The target was the PpiC domain of the chaperone SurA from Pseudoalteromonas translucida.

Target sequence: TTETRSRHILIKPSIILSEEKARSMLAGFVKDLRADKADFAKLAKEYSEDPGSALKGGEYDWADPTSYVPAFRDTLLSLKQNEISEPFRSQFGWHIVQLLD

Starting antibody Fv, numbered sequentially along each chain: VH: QITLKESGPTLVKPTQTLTLTCTFSGFSASTSLIGVSWIRQPPGKALEWLASIISKDKKINNPSLKSRLTVTKDTSKNQVVLTMTNMDPVDTATYYCARSHYQINNNKAFDVWGQGTLVTVSS VL: DIQMTQSPSSLSTSVGDRVTITCRASQGIRSGLAWYQQKPGKAPKLLIYAANMLQSGVASRFSGSGSGTDFTFTISSLQPEDVATYFCQQDVGDSLTFGQGTKLEIK

In silico complex, binder last:
Amino acid sequence: TTETRSRHILIKPSIILSEEKARSMLAGFVKDLRADKADFAKLAKEYSEDPGSALKGGEYDWADPTSYVPAFRDTLLSLKQNEISEPFRSQFGWHIVQLLD
Amino acid sequence: QITLKESGPTLVKPTQTLTLTCTFSGFSASTSLIGVSWIRQPPGKALEWLASIISKDKKINNPSLKSRLTVTKDTSKNQVVLTMTNMDPVDTATYYCARSHYQINNNKAFDVWGQGTLVTVSS
Amino acid sequence: DIQMTQSPSSLSTSVGDRVTITCRASQGIRSGLAWYQQKPGKAPKLLIYAANMLQSGVASRFSGSGSGTDFTFTISSLQPEDVATYFCQQDVGDSLTFGQGTKLEIK
Repeated sequence: TTETRSRHILIKPSIILSEEKARSMLAGFVKDLRADKADFAKLAKEYSEDPGSALKGGEYDWADPTSYVPAFRDTLLSLKQNEISEPFRSQFGWHIVQLLD
Repeated sequence: QITLKESGPTLVKPTQTLTLTCTFSGFSASTSLIGVSWIRQPPGKALEWLASIISKDKKINNPSLKSRLTVTKDTSKNQVVLTMTNMDPVDTATYYCARSHYQINNNKAFDVWGQGTLVTVSS
Repeated sequence: DIQMTQSPSSLSTSVGDRVTITCRASQGIRSGLAWYQQKPGKAPKLLIYAANMLQSGVASRFSGSGSGTDFTFTISSLQPEDVATYFCQQDVGDSLTFGQGTKLEIK
């Protein structure tokens, strides 16, 4: 059984935050992270709306990735180690995810 | 079809050690993103989380009780066992075991509960 | 520990009425809040997770809203079978904590 370690940032669209603005915020984070101008853990603690991981820098410890919701699973399995995804949508909102192991 | 059931003594004397077993069916405790937890409720009072065992045998105890609690699992028997030392009358409560499903954006909510077992601590 | 304070402690209302129960966290928990129903002599039943997500098999008259520190649980039209105690729970901190409960009765 293959397990992964990952971290992600979730932004939930709402009446005051449009789908496009949520996606755009994450795209900005990706740009800054790839340029080494931002800290993923700090961004997750500040912006992520996933209560299960936000205070832990967005981290999900070793887990079987096939247990995650489809959009997150598929995106995570498509990444190389340390790669950060483009923004993607799940039933919970917009995400970026990084494969750590 | 998912069920959990608590078993063990219903009467315990002060200072004794309580051992409760949670037997479950319809899922495996070794399944990734599945946790089994113990929660208690004194008569007429709020629920209090005691301990959890999740994923690859990661154990988390309520800090206020951590020296008194041990949680273990036996995946071949579909059982999780709680041991609580030095029982006191204030520990009288209904003890529940419950399942949590650690999905993205769904962490530590208890989606299936056992029926509970009342444990009275009395001389 | 993150403390959860519910309001009101008890509530008596009529079938068909809209019921609102609130829960306040002592510090921000984003959307890491669940709501449970507990009938006398029974185990709690999960109704709402992640502040506003309806658990599978739960009636649509139940809903939740809020984020941060202030959360609301609503029954849009009270039914006789909804007589119970309702609890909120935060799942963000290292220690999971529950509200003290709101007892709901029918007049």

All structures, and every verdict on whether a mutation helped, harmed or preserved binding, came from computation rather than measurement.

The first variant, H:Q103V in CDR-H3, was less likely to bind than the starting design, by the model (H: and L: mark the heavy and light chains; target residues have no prefix). The glutamine had hydrogen-bonded to the backbone of target S67 and V69 while resting against Y68 and V69. Valine is shorter and has no amide to make such bonds, which may explain why the variant could not be placed reliably on the target. The starting design remained the current lead.

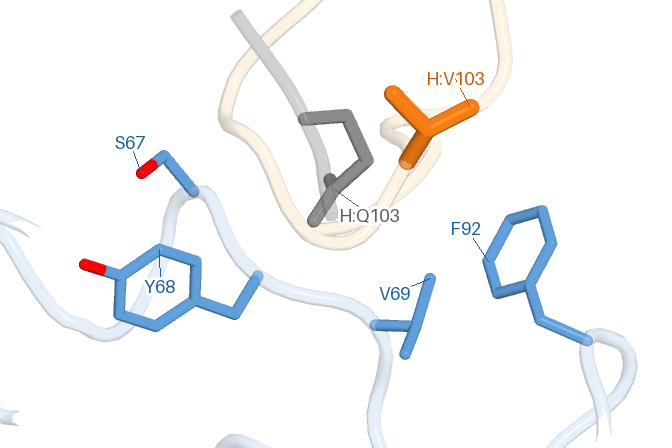
H:Q103V beside S67, Y68, V69 and F92, with the old side chain in gray, the new one in orange and target residues in blue. In every panel, a dashed line is a polar contact in that particular model; only those that persist from model to model count as bonds in the text.

Pairing H:Q103L with L:R30S was predicted to diminish binding sharply. In CDR-H3, leucine offered roughly the bulk of glutamine without its polar tip. In CDR-L1, the arginine had reached the backbone of K45 and S48 with hydrogen bonds and lain against A54, a span that serine is probably too short to cover. No dependable complex emerged, and the damage could not be divided between the two mutations.

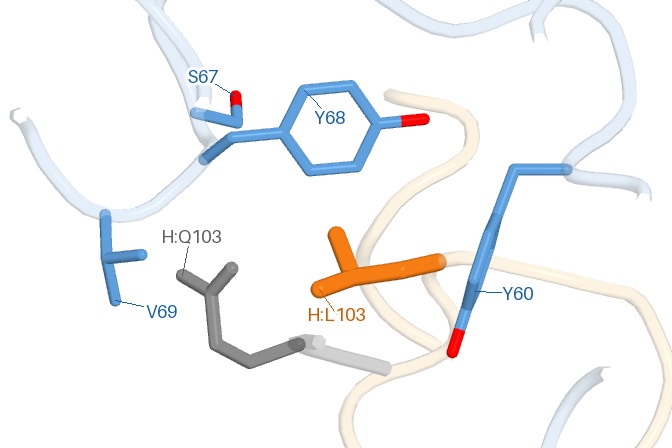
H:Q103L, superimposed on the earlier pose, with target Y60, S67, Y68 and V69.

L:S31R, in CDR-L1, was computed to be strongly unfavorable. The serine had formed hydrogen bonds with K12 and the backbone of E49. The arginine variant had no clear binding mode, but a long, positive side chain would plausibly crowd this site and repel the lysine.

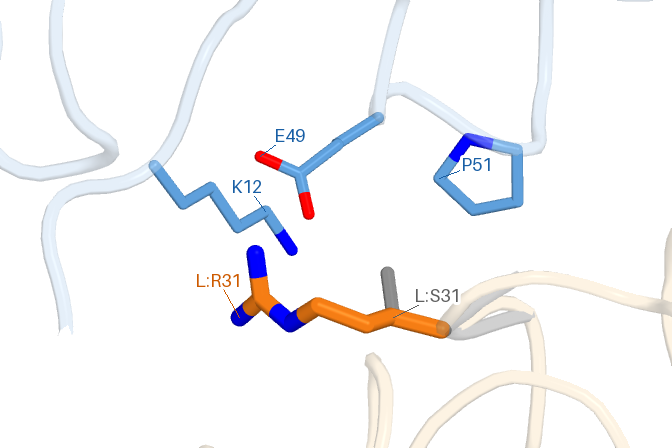
L:S31R overlaid on the earlier pose near target K12, E49 and P51.

The combination of L:S31I and L:M53Y was predicted to be damaging. Isoleucine removed the hydroxyl that had faced K12 and E49, while tyrosine put a rigid ring in CDR-L2 where a flexible methionine had leaned on F92. Either could have spoiled the fit, and the modelled complex was too uncertain to show new contacts.

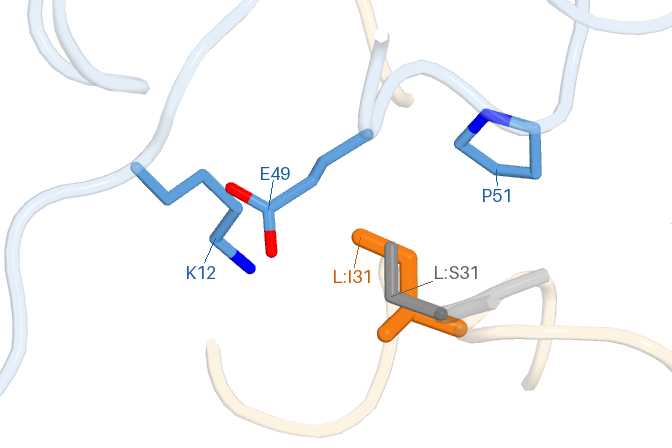
L:S31I with target K12, E49 and P51.

With H:N105F and L:M53I, the model rated the antibody less likely to bind. H:N105, in CDR-H3, had a mixed role: it nestled against L10 and F92, hydrogen-bonded to K12, and bonded to D50 through its own backbone. Phenylalanine might suit the nonpolar neighbors but could not replace the amide's bond to the lysine. Since isoleucine altered another partner of F92, and no reliable structure resulted, the cause stayed open.

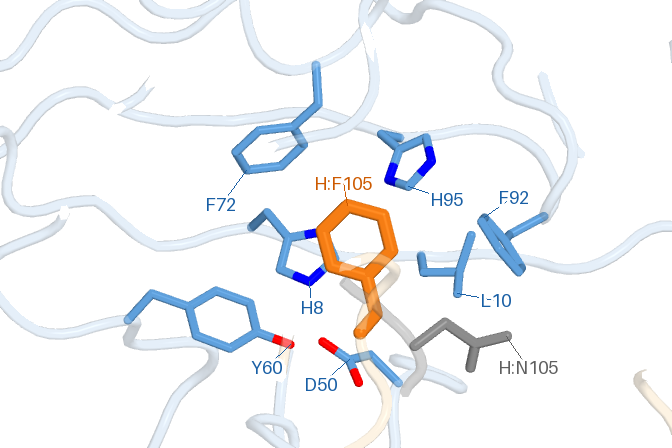
H:N105F among target H8, L10, D50, Y60, F72, F92 and H95.

A variant carrying H:Q103R and L:D91I was predicted to be severely damaging. Arginine can donate hydrogen bonds, but it is longer than glutamine and charged, so it may have been unable to meet the S67 and V69 backbone in the same way. L:D91, in CDR-L3, had no consistent target contact, although its replacement could have acted indirectly. The variant's position on the target was unresolved.

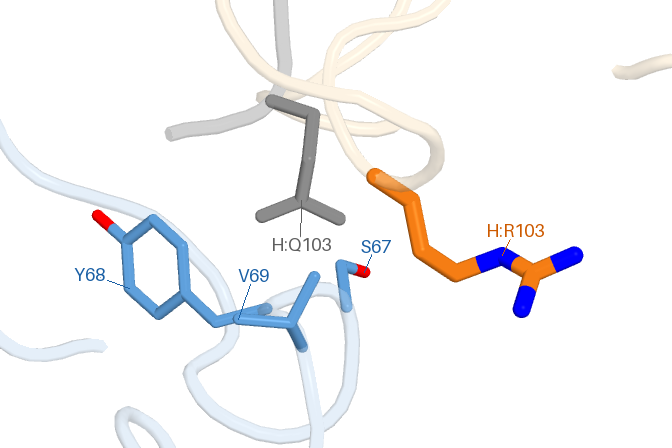
H:Q103R, placed on the earlier pose, beside target S67, Y68 and V69.

L:V92L, in CDR-L3, was predicted to boost binding. Valine had touched only P51, whereas leucine, longer by one carbon, lay against both P51 and L55. Covering more of this loop's nonpolar surface was the likely benefit. Other light-chain contacts appeared as well: L:R30 settled against E49, L:S31 against K12, and L:S67 hydrogen-bonded to E49. This variant became the current lead.

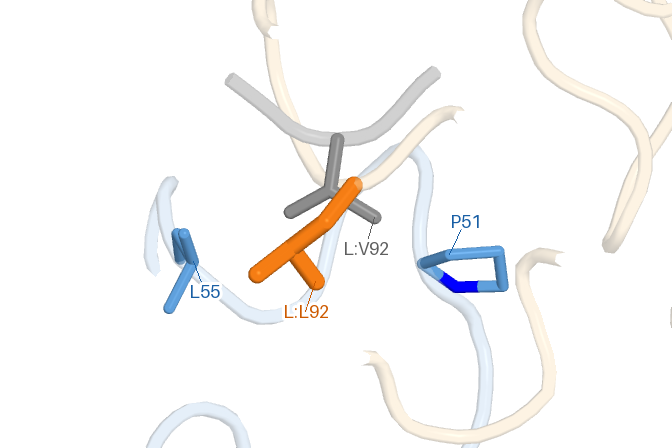
L:V92L with target P51 and L55.

Adding L:S31R and L:D94G to that lead made it far less likely to bind, by the model. Arginine again displaced the small residue fitted against K12 and E49, and glycine removed a CDR-L3 carboxylate that had formed a salt bridge with target K56. No trustworthy arrangement was found. Because L:S31R alone had been very damaging earlier, this result did not establish what the salt bridge was worth.

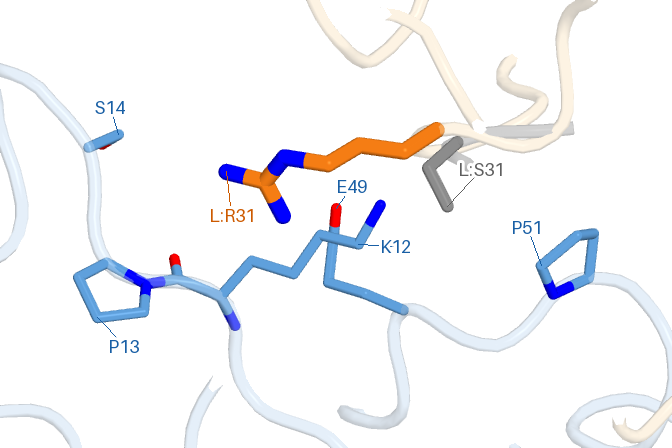
L:S31R superimposed on the earlier pose, with target K12, P13, S14, E49 and P51.

Together, L:S31T and L:G93I were computed to be unfavorable. Threonine preserved the hydrogen bonds to K12 and the E49 backbone, though not serine's close packing against K12. In CDR-L3, the glycine had shared a main-chain hydrogen bond with P51, while isoleucine made no lasting contact. Farther away, H:S32 lost its hold on D64. Glycine permits backbone shapes that isoleucine resists, so a changed loop may have shifted the whole Fv, but neither mutation was tested alone.

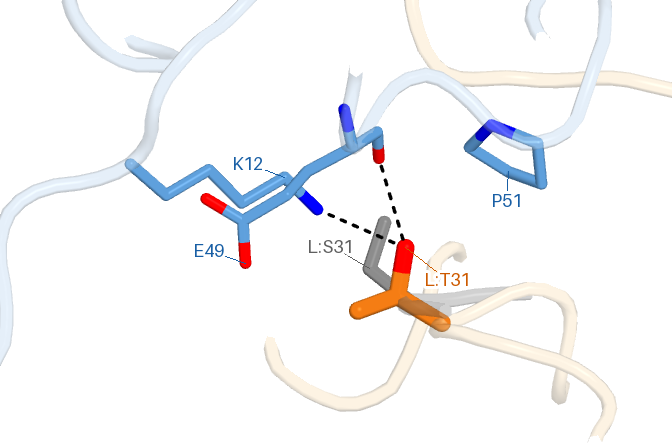
L:S31T next to target K12, E49 and P51.

H:N105D with L:L92W was predicted to diminish binding greatly. Aspartate kept the shape of asparagine but brought a negative charge to a position lying against L10 and F92 and bonded to the acidic D50. Tryptophan may have been too large for the place leucine occupied on P51 and L55. Both explanations rested on the lead's contacts, as the variant gave no credible complex.

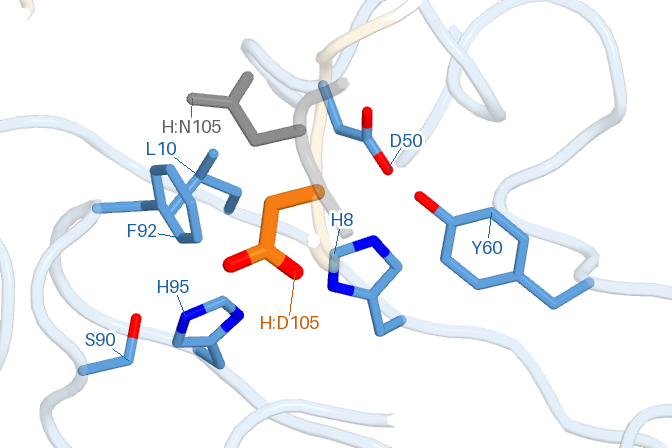
H:N105D surrounded by target H8, L10, D50, Y60, F92 and H95.

The single mutation H:Q103N was computed to be highly unfavorable. Asparagine retained the amide and shortened the side chain by just one methylene, yet the model no longer settled on a binding mode. Taken with the valine result, this suggested that the position needed both a polar tip and the length to carry it to the S67 and V69 backbone.

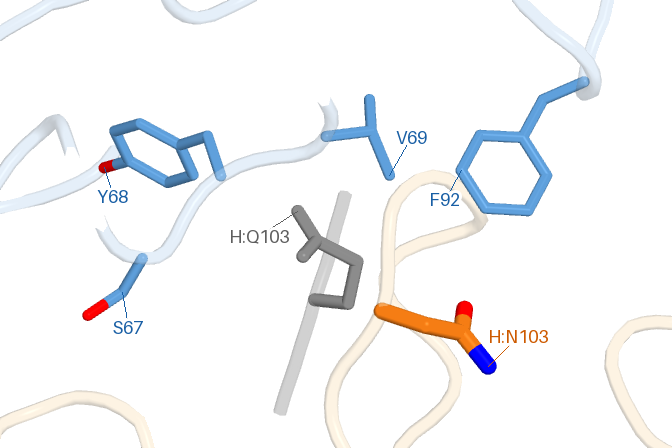
H:Q103N overlaid on the earlier pose, with target S67, Y68, V69 and F92.

H:I54N and L:N52D, introduced together, were predicted to be advantageous. In CDR-L2, the asparagine had only grazed K12, and the aspartate formed a salt bridge with it. L:S31 gave up its own hydrogen bond to K12 but gained a main-chain bond with E49, and L:M53 came to rest on Q91. Position H:54, in CDR-H2, had no persistent target contact before or after. The charge pair was the visible change, but that did not prove it responsible. Both mutations passed into the current lead.

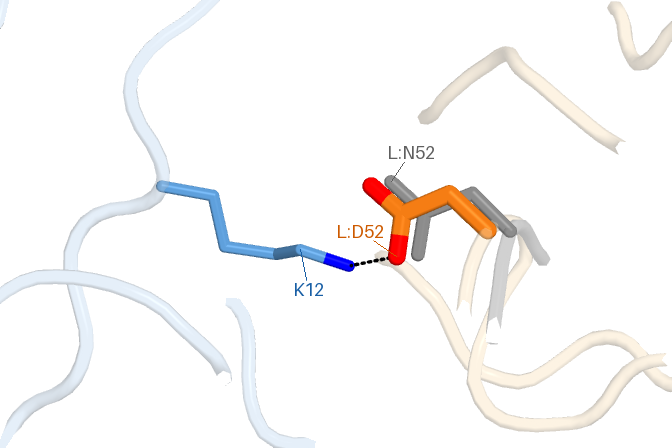
L:N52D and target K12.

By the model, L:S31Y left the antibody much less likely to bind. In this lead the serine sat against K12 and held the E49 backbone through both its hydroxyl and its main chain. So close an approach probably left little room for an aromatic ring, even one bearing a hydroxyl, and the variant's placement was uncertain.

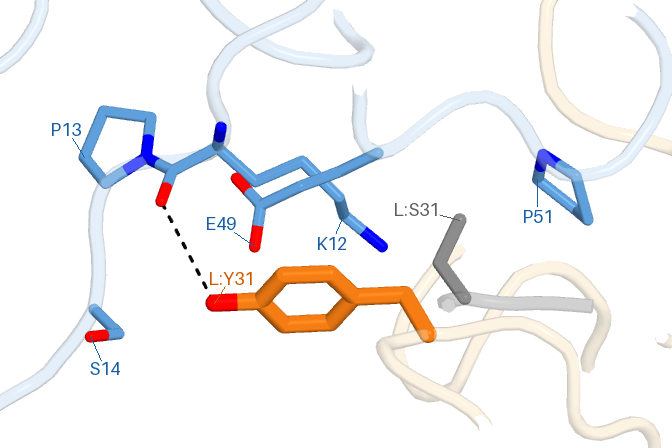
L:S31Y near target K12, P13, S14, E49 and P51.

The pair H:N105S and L:D91T was predicted to diminish binding. Serine kept the backbone hydrogen bond to D50 and the contact with F92 but no longer reached L10, while threonine lost the aspartate's glancing contact with P51. Elsewhere, H:I104 parted from F92, and the main-chain bonds from L:S31 to E49 and from L:G93 to P51 disappeared. The fit seemed to loosen across both chains, through either mutation or both.

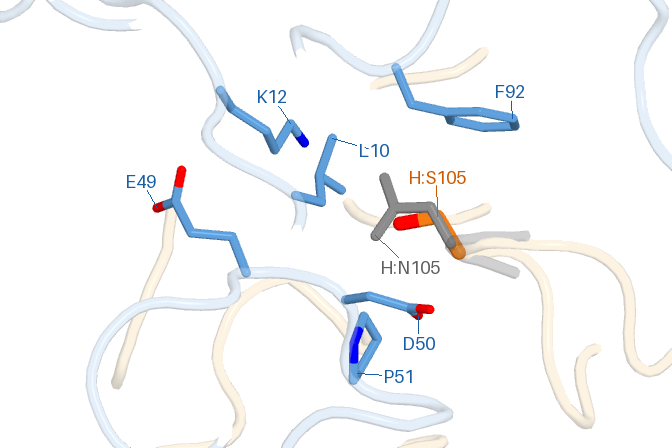
H:N105S with target L10, K12, E49, D50, P51 and F92.

H:N107T, in CDR-H3, was predicted to be tolerated, leaving binding about the same. Both residues lay against G52, a contact that apparently did not require the amide. With no clear advantage to threonine, the current lead kept its asparagine.

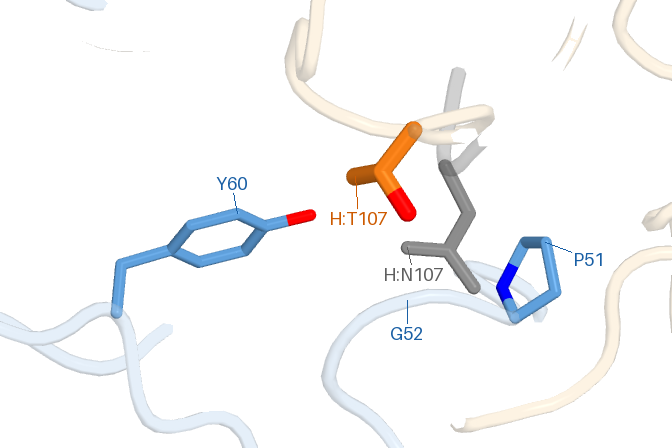
H:N107T beside target P51, G52 and Y60.

Combining H:Y102N with the reversion L:D52N was computed to be favorable. In CDR-H3, tyrosine and asparagine alike only brushed Y60. The reversion removed the salt bridge with K12, L:S31 regained its hydrogen bond to that lysine, and L:M53 left Q91. These contacts did not readily explain the gain, though the result indicated that the salt bridge was dispensable in this setting. The variant became the current lead, retaining H:I54N and L:V92L.

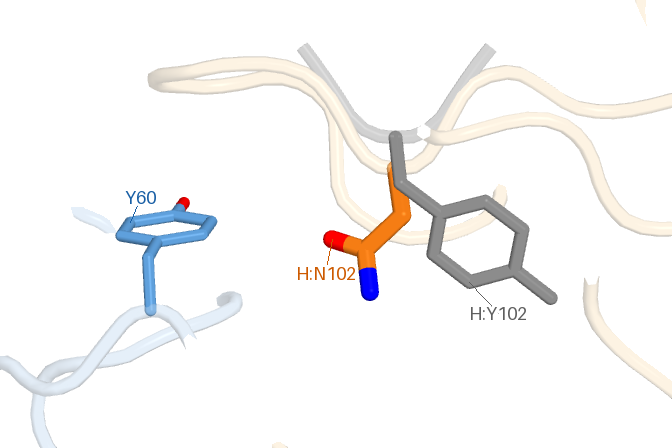
H:Y102N and target Y60.

On this background, H:N105D plus L:A50S was predicted to be very damaging. The asparagine was touching L10 and F92 and hydrogen-bonding with K12 and D50, whereas the CDR-L2 alanine only skimmed K12. Aspartate might have been expected to pair with the lysine, but no convincing complex formed. Both variants containing it fared very poorly, consistent with a cost for partly burying a negative charge near D50, although each carried a second mutation.

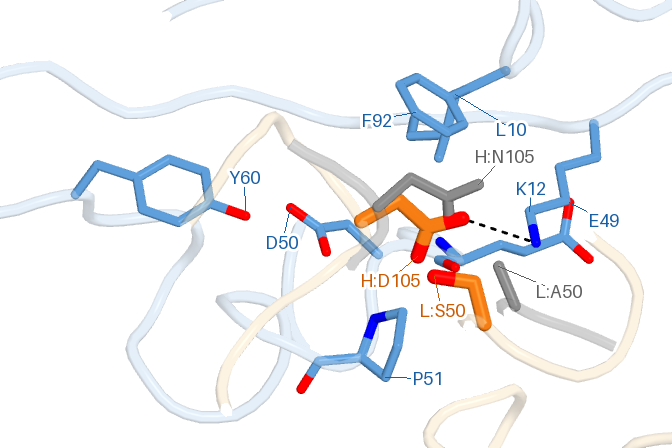
H:N105D and L:A50S with target L10, K12, E49, D50, P51, Y60 and F92.

H:N105R made binding far less likely, by the model. A long cation replaced the compact, neutral amide between L10, F92 and K12, and the new contacts could not be determined. Crowding and repulsion by K12 were both plausible causes. The current lead was unchanged.

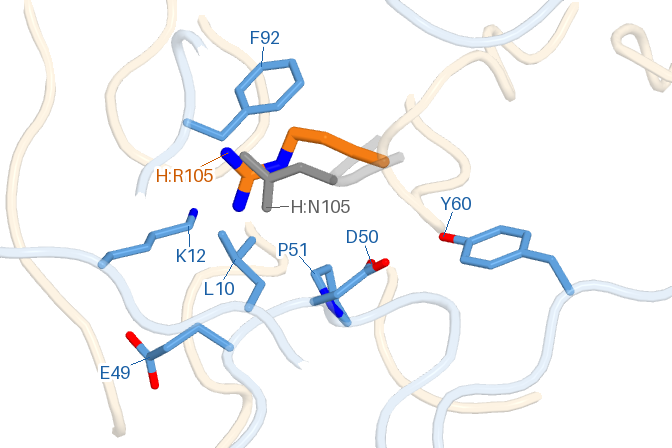
H:N105R, set on the earlier pose, among target L10, K12, D50, Y60 and F92.

The best design overall carried H:I54N, H:Y102N and L:V92L. By the model it was far more likely to bind than the starting antibody, although its interface was predicted with only moderate confidence.

Final sequence: VH: QITLKESGPTLVKPTQTLTLTCTFSGFSASTSLIGVSWIRQPPGKALEWLASINSKDKKINNPSLKSRLTVTKDTSKNQVVLTMTNMDPVDTATYYCARSHNQINNNKAFDVWGQGTLVTVSS VL: DIQMTQSPSSLSTSVGDRVTITCRASQGIRSGLAWYQQKPGKAPKLLIYAANMLQSGVASRFSGSGSGTDFTFTISSLQPEDVATYFCQQDLGDSLTFGQGTKLEIK

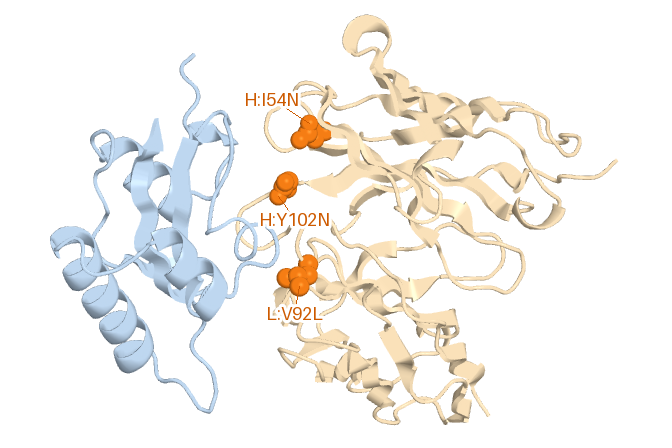
The final complex, with the target in pale blue, the antibody in pale orange and the side chains of H:I54N, H:Y102N and L:V92L as orange spheres.

Against this target, the predictions favored closely sized, neutral side chains at the center of the interface. CDR-H3 did best with glutamine at H:103 to reach the S67 and V69 backbone, and asparagine at H:105 to suit the mixed surroundings of L10, F92, K12 and D50. Between them H:I104, which was never varied, lay among the rings of H8, Y60, Y68, F72 and F92. On the light chain, the model preferred a small serine at L:31, against K12 and E49, and leucine at L:92, spanning P51 and L55. That leucine was the only gain traceable to a single mutation, and the asparagines at H:54 and H:102 had no clear interface role.

Around this center, the favored design kept L:R30 on the backbone of K45 and S48, L:M53 on F92, L:G93 bonded to P51 and L:D94 paired with target K56, though each was changed only alongside another mutation. The predictions argued against shortening H:Q103 or removing its amide, against bulk or positive charge at L:31, and against charge or a marked change of size at H:105. They favored preserving the existing hydrogen bonds to the target's backbone while modestly extending nonpolar contact beside them.